The target was the MOSC domain-containing protein from Enterobacterales, with the sequence MTTLSRLFVHPVKSMRGLQLSHAQVTASGLAFDRLFMLTDPQGMFITARQYPQLVQFTPALLPDGLLITSPDGDTLSVRFQDFRGQAEPTEVWGNQFTSLIAPDAVNQWLSRYLNRDVQLRWVGEELTRRVKKHADVPLSFADGFPYLLMNEASMRDLQNRCPSSVKLEQFRPNLVVTGVEAYAEDSW

The starting minibinder was MEFVRADDASPRRITFVDDGKRYLAKVSFEPADDARIFRIRMMRLGSGKSVDLELTVYKDDYPEYDFDDVEDLLDLLVEFIPELVEEYKARQ

Predicted structure:
Amino acid sequence: MTTLSRLFVHPVKSMRGLQLSHAQVTASGLAFDRLFMLTDPQGMFITARQYPQLVQFTPALLPDGLLITSPDGDTLSVRFQDFRGQAEPTEVWGNQFTSLIAPDAVNQWLSRYLNRDVQLRWVGEELTRRVKKHADVPLSFADGFPYLLMNEASMRDLQNRCPSSVKLEQFRPNLVVTGVEAYAEDSW
Amino acid sequence: MEFVRADDASPRRITFVDDGKRYLAKVSFEPADDARIFRIRMMRLGSGKSVDLELTVYKDDYPEYDFDDVEDLLDLLVEFIPELVEEYKARQ
Repeated sequence: MTTLSRLFVHPVKSMRGLQLSHAQVTASGLAFDRLFMLTDPQGMFITARQYPQLVQFTPALLPDGLLITSPDGDTLSVRFQDFRGQAEPTEVWGNQFTSLIAPDAVNQWLSRYLNRDVQLRWVGEELTRRVKKHADVPLSFADGFPYLLMNEASMRDLQNRCPSSVKLEQFRPNLVVTGVEAYAEDSW
Repeated sequence: MEFVRADDASPRRITFVDDGKRYLAKVSFEPADDARIFRIRMMRLGSGKSVDLELTVYKDDYPEYDFDDVEDLLDLLVEFIPELVEEYKARQ
């Protein structure tokens, strides 16, 4: 019997997720999912493939902002009100929209960890991006459609076959299912 | 309002959207005579503060729920979300 074993949102794209017990199903995805991301200074998305250490950063949502804990245990916080008011050009996989830039101190802190000039970007209070061909479906910084599904059995099989430790969190799923054989989700 | 739930209830975190605003609730349950005390720390994205809410729920009013099962208690709490949102707004 197929069941949902785990649910996640990822407030910052590419960083560690926040596990949930319940989430409302919405057309725009799960609340708090992918509200922030990292870009270069020109607003181009920085991929987790280029910087896999990002999955070791832990974001926490505060009522007034975001707290990020580095793998070293160092912390940095930013309030929503401290993001720059002017929306700036942003691009993810060819889709162009706008986002708000974090203060310089935040960007410098992240840049030191990545040894590259980066900016933390926020979608803002109102989503401005919509799904291609479905303009009535809002998007955060999520890739394409707002949900990513993985299978526990498939993940275990990959972990057993890989020479290095691979963690499910590195794939950043929203929905994880169990009670089916490995790779059954390929036919869904 | 439709919810998906995970078999792993340990995080006791619930997200939802009401009137276009995003909410996160962290929940605990305290036993009481013939009841459970639901303690909810609830935040709305951008609000600037969390609100601590408390709801006493009596077993006799909800006989279809197993009050010793955290998953059932979380499912029951989801039914109170409209009331929790109204209380959250009243404390702004």

Every structure and binding effect described here was computed rather than measured.

We began with E2→D, and the prediction, in summary, was an improvement. This binder loop residue kept its backbone hydrogen bond to target V25, while binder V4 lost contact with target A23. Neither fact explained the gain, but D2 entered the baseline.

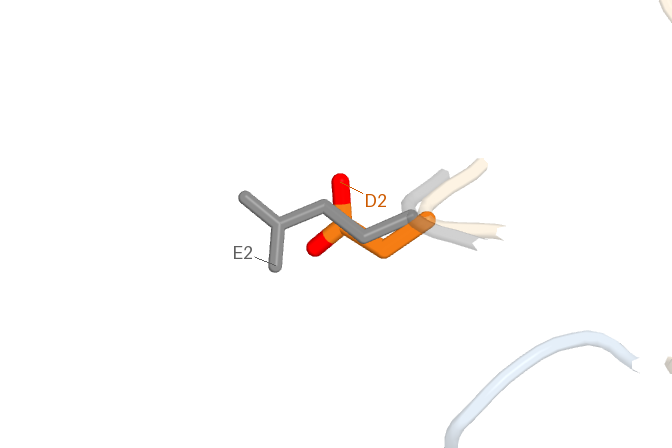
E2→D, with the old side chain gray and the new one orange; target residues, blue in other close-ups, were too distant to draw. Only one of the repeated predictions is pictured each time, with dashes for its possible hydrogen bonds; a bond that most other predictions lack is treated as absent in the text.

Next came M1→L + R5→Q + G48→H, which the model said greatly weakened the interface. Binder M1 had rested on target Q24 and R5 on target H22, while G48 had bonded to the backbone of target P63. The variant could not be placed reliably, and no single mutation could be blamed.

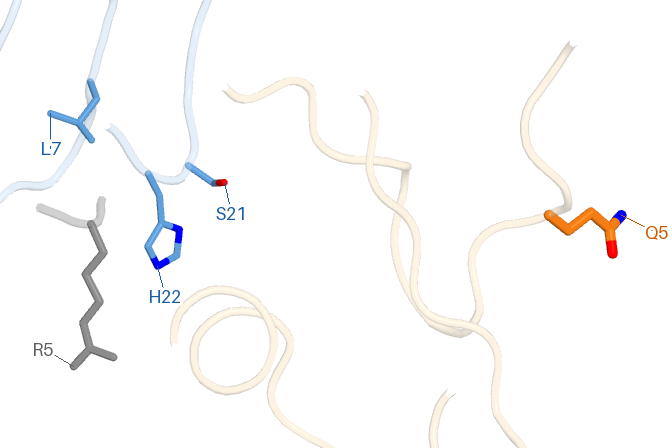
R5→Q overlaid on the baseline pose, beside target L7, S21 and H22.

Step three, D8→H + R22→F + M43→D, amounted to a large downgrade in predicted binding, with no dependable docking. Binder D8 had hydrogen-bonded to target S5 and Q19. Binder R22 and M43, on neighbouring strands, had covered a greasy target patch including F32, L35, L61 and L62, plausibly a poor home for a charged aspartate.

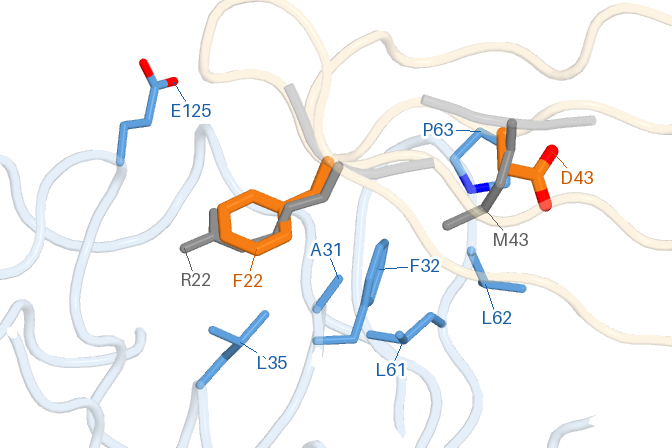
R22→F + M43→D among target A31, F32, L35, L61, L62, P63 and E125.

For D2→L alone, the computed verdict was a major setback. Leucine kept the backbone bond to target V25 and also packed against it, while binder R22 lost touch with target A31. Such small changes did not account for so large a drop.

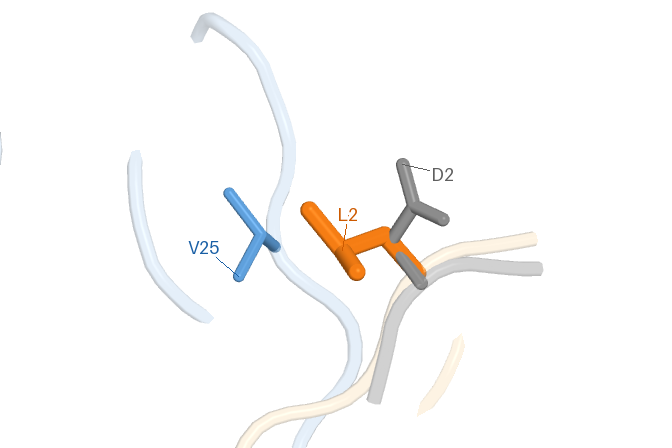
D2→L beside target V25.

The model said D7→E left the interface essentially intact. The longer acid in this binder loop kept the hydrogen bond to target T3 and the backbone bonds to target L4 and S5, losing only its packing against L4. Either acid seemed to serve, and the baseline retained D7.

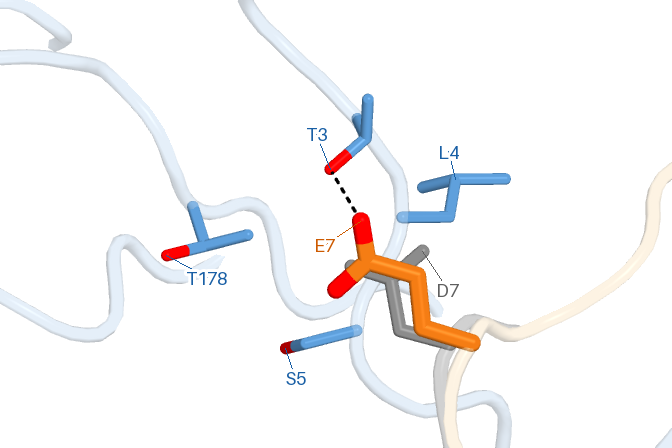
D7→E with target T3, L4, S5 and T178.

Step six, A6→V, was a steep downgrade to modelled binding. The binder's loop alanine had nestled against target R6 and L7, its backbone bonded to target S21. With valine, no convincing arrangement emerged, suggesting too little room for a branched side chain.

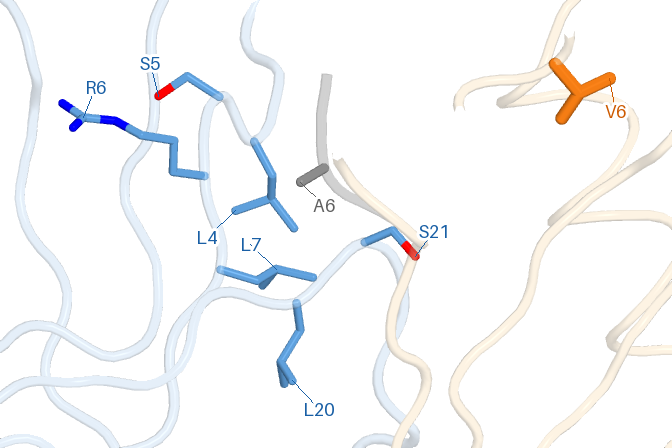
A6→V overlaid on the baseline pose, among target L4, S5, R6, L7, L20 and S21.

The prediction for A6→I + L45→E + E71→F was a severe setback, with the binder's placement uncertain. Isoleucine probably crowded the same space as valine, and glutamate put a charge where binder L45 had met target F32 and F80. The binder's helical E71 had made no lasting contact.

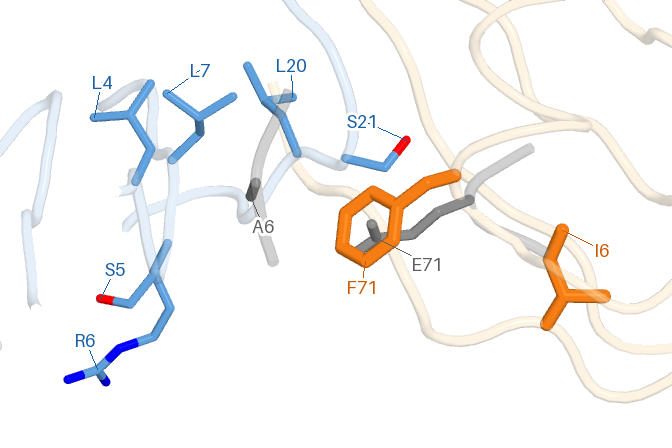
A6→I + E71→F overlaid on the baseline pose, with target L4, S5, R6, L7, L20 and S21.

According to the model, F3→H + R12→L + Y23→A sharply weakened the interface, leaving no trustworthy complex. Binder F3, in the first strand, had lain against target A23 and Q24, whereas R12 and Y23 had only grazed target S21 and F32. Replacing the phenylalanine and tyrosine might have cost packing at the interface or within the binder itself.

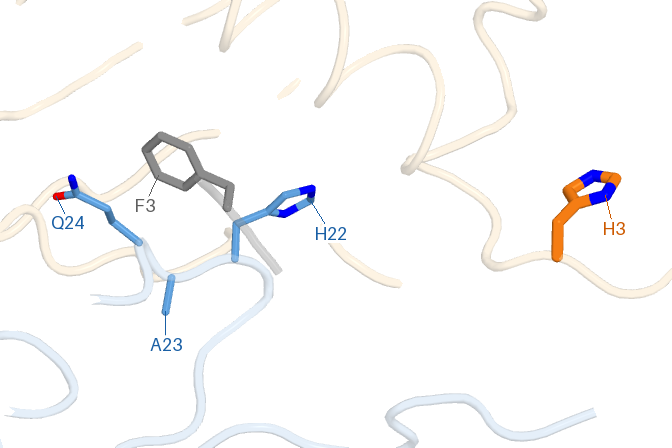
F3→H overlaid on the baseline pose, beside target H22, A23 and Q24.

Step nine, D2→L + T15→V + A32→E + E71→A, counted as a predicted upgrade. In the binder's second strand, V15 kept the backbone bonds to target H22 and Q24 and extended its packing from target L20 and F32 to A23 and A31. Trading a hydroxyl for a methyl plausibly suited that nonpolar spot. Binder A9 and R12 gained hydrogen bonds to target S21, and V4 regained target A23.

Meanwhile binder L2 kept the backbone bond to target V25, E32 made no stable contact, and A71 merely brushed target H22. All four mutations joined the baseline, including the leucine that had fared badly alone, so its cost was apparently outweighed or dependent on context.

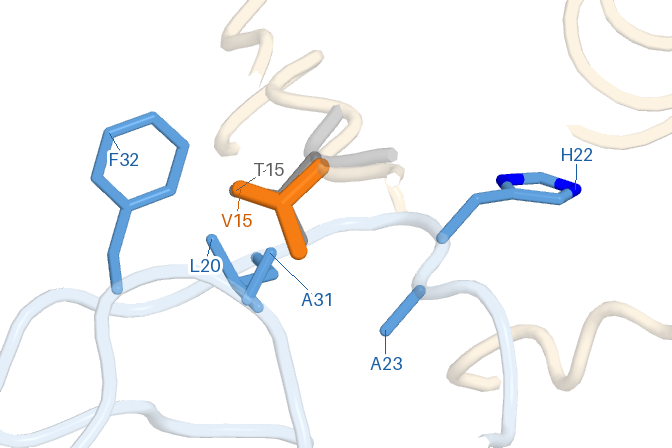
T15→V among target L20, H22, A23, A31 and F32.

For R5→Y + D7→T + R13→I + V15→T, the computed summary was a heavy setback, without a settled binding position. Binder R13 had stretched across target L18 and L20 and hydrogen-bonded to the backbone of Q19, which an isoleucine side chain cannot do. The step also restored the polar threonine at 15 and altered residues touching target H22 and T3, so the causes were entangled.

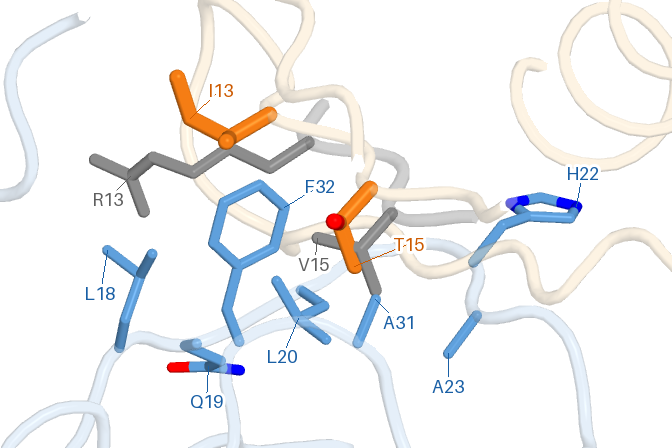
R13→I + V15→T overlaid on the baseline pose, with target L18, Q19, L20, H22, A23, A31 and F32.

The model said F3→H + R5→N + D7→M + A71→L left a much weaker interface, whose geometry it could not resolve. Methionine lacked the acid group with which binder D7 had probably held target T3. The other mutations all bordered the target strand from H22 to Q24 and might have loosened packing there.

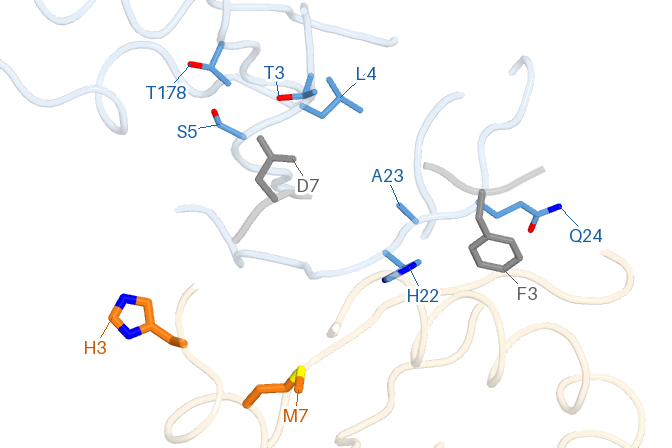
D7→M + F3→H overlaid on the baseline pose, with target T3, L4, S5, H22, A23, Q24 and T178.

D8→P + A9→K + L45→V + L74→I came out as a large downgrade in expected binding, with no reliable fit. Binder D8 and A9 had bonded to target S5, Q19 and S21, and proline might have distorted their loop. The two leucines had met target F32, F80 and H22, which side chains branching closer to the backbone might have reached less well.

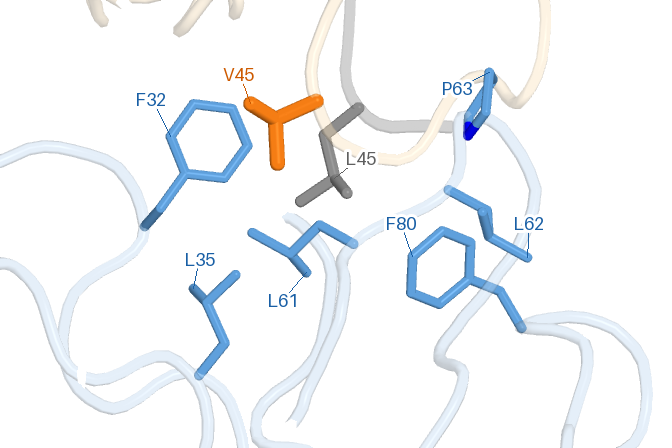
L45→V overlaid on the baseline pose, near target F32, L35, L61, L62, P63 and F80.

In sum, R22→H + A25→L + K49→Y was a predicted improvement. In the binder's third strand, histidine kept the arginine's packing on target F32 and L35, added target A31, and hydrogen-bonded to the backbone of F32. Binder V17 also reached target A31, though V4 lost target A23. Binder L25 had no persistent contact, and Y49, like the lysine, only skimmed target P63. The histidine offered a plausible explanation but was never tested alone, and all three mutations were carried forward.

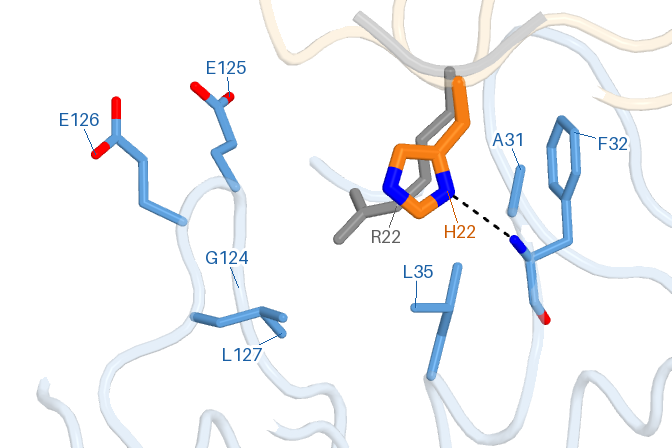
R22→H with target A31, F32, L35, G124, E125, E126 and L127.

By the model's account, R5→Y + L24→W + G48→E badly weakened the interface and left its structure unclear. Binder R5 had touched target H22, and L24 target F32, where tryptophan might have been too bulky. Losing glycine might also have strained the binder loop that bonded to target P63.

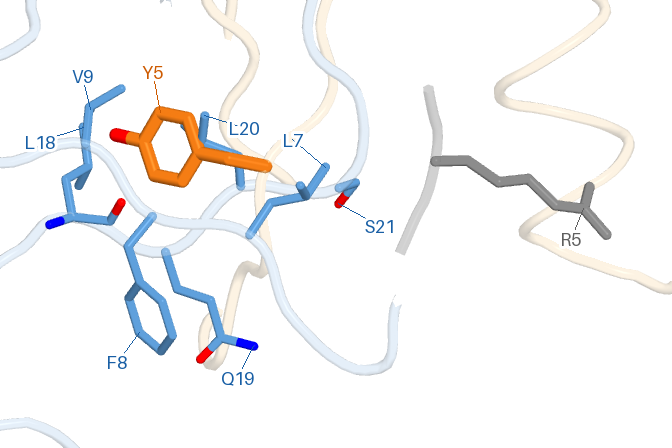
R5→Y overlaid on the baseline pose, with target L7, F8, V9, L18, Q19, L20 and S21.

Step fifteen, V4→W + A6→Y + R12→P + M43→G, was a sharp predicted downgrade, yielding no credible pose. Large rings replaced the small binder residues against target L7, proline altered a backbone that had bonded to target S21, and glycine removed a side chain covering target F32 and L61 through P63. Any of these could have hurt.

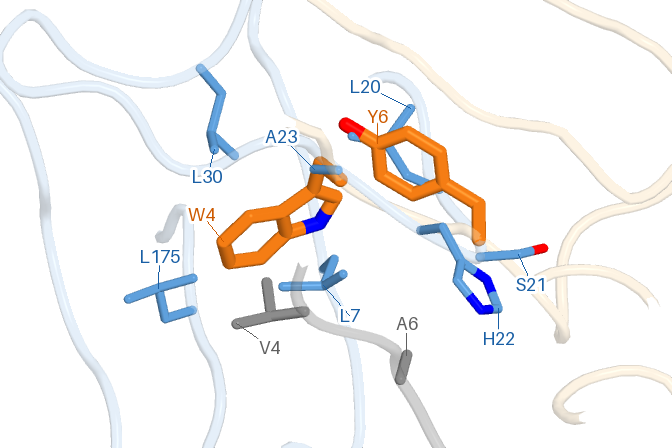
V4→W + A6→Y overlaid on the baseline pose, with target L7, L20, S21, H22, A23, L30 and L175.

The computed verdict on V4→I + R12→L + L24→V + L45→V was a large setback, with the docking in doubt. Binder V4 had fitted against target L4, L7 and V25, R12 had bonded to target S21, and both leucines had met target F32. Three of these swaps preserved hydrophobicity, hinting that shape mattered too, though the lost arginine could not be ruled out.

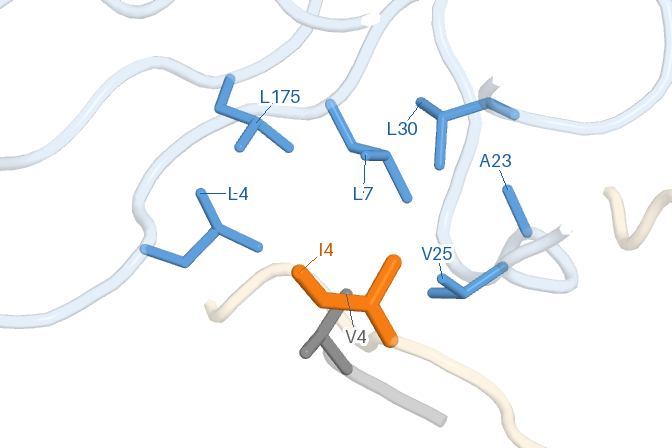
V4→I among target L4, L7, A23, V25, L30 and L175.

The model said V4→K + R5→Q + Y23→W + M43→F greatly weakened the interface. The binder's first strand appeared to slip by one residue: M1 took over the backbone bond to target V25, K4 lay against target H22, and Q5 bonded to target L7, Q19 and S21. Lysine had probably avoided the valine's greasy pocket. Binder W23 and F43 kept their predecessors' contacts.

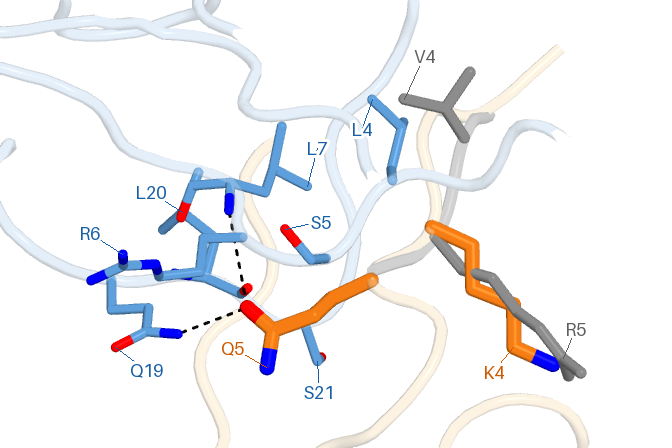
R5→Q + V4→K with target L4, S5, R6, L7, Q19, L20 and S21.

M43→W could be thought of as roughly neutral for predicted binding. In the binder's fourth strand, tryptophan held on to target L61, L62 and P63 but lost F32. The position seemed to tolerate a large hydrophobic ring without benefiting, and the baseline kept methionine.

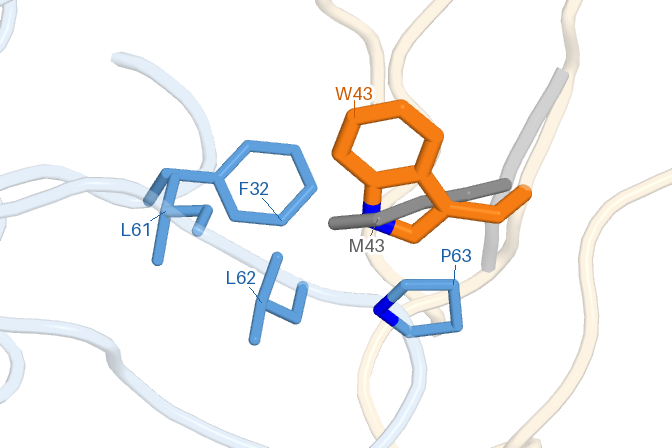
M43→W beside target F32, L61, L62 and P63.

The best design was therefore that of step thirteen, predicted to bind far better than the start. It carried E2→L + T15→V + R22→H + A25→L + A32→E + K49→Y + E71→A, giving the sequence MLFVRADDASPRRIVFVDDGKHYLLKVSFEPEDDARIFRIRMMRLGSGYSVDLELTVYKDDYPEYDFDDVADLLDLLVEFIPELVEEYKARQ

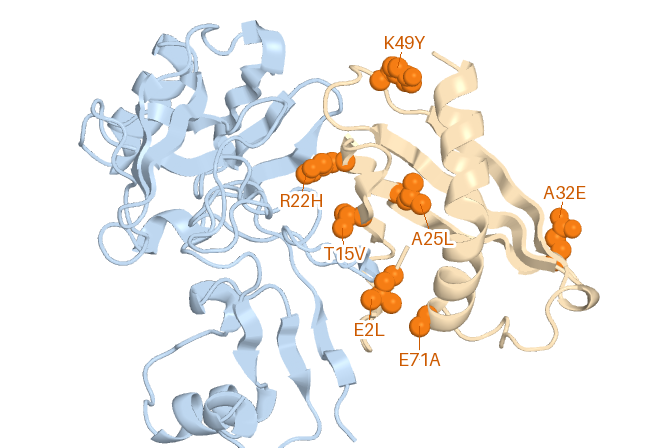
The final complex, with the target pale blue, the binder pale orange and the side chains that differed from the start as orange spheres.

So what did this target want? The predictions favored a binder that paired its backbone with target S21 through V25, using positions 2, 4, 6, 13 and 15. The best design held valine at 4 and alanine at 6 against target L7, an acid at 7 for target T3, and arginine at 13 along target L18 to L20. Around target F32, the favored binder residues were valine at 15 and histidine at 22, both introduced alongside other mutations, with leucines at 24 and 45 and a sizeable hydrophobic residue at 43.

The clearest thing to avoid was extra bulk at binder position 6. Less certainly, since those mutations came in groups, the predictions argued against charge at 4, 43 or 45, and against proline or the loss of glycine in the binder loops that bonded to the target.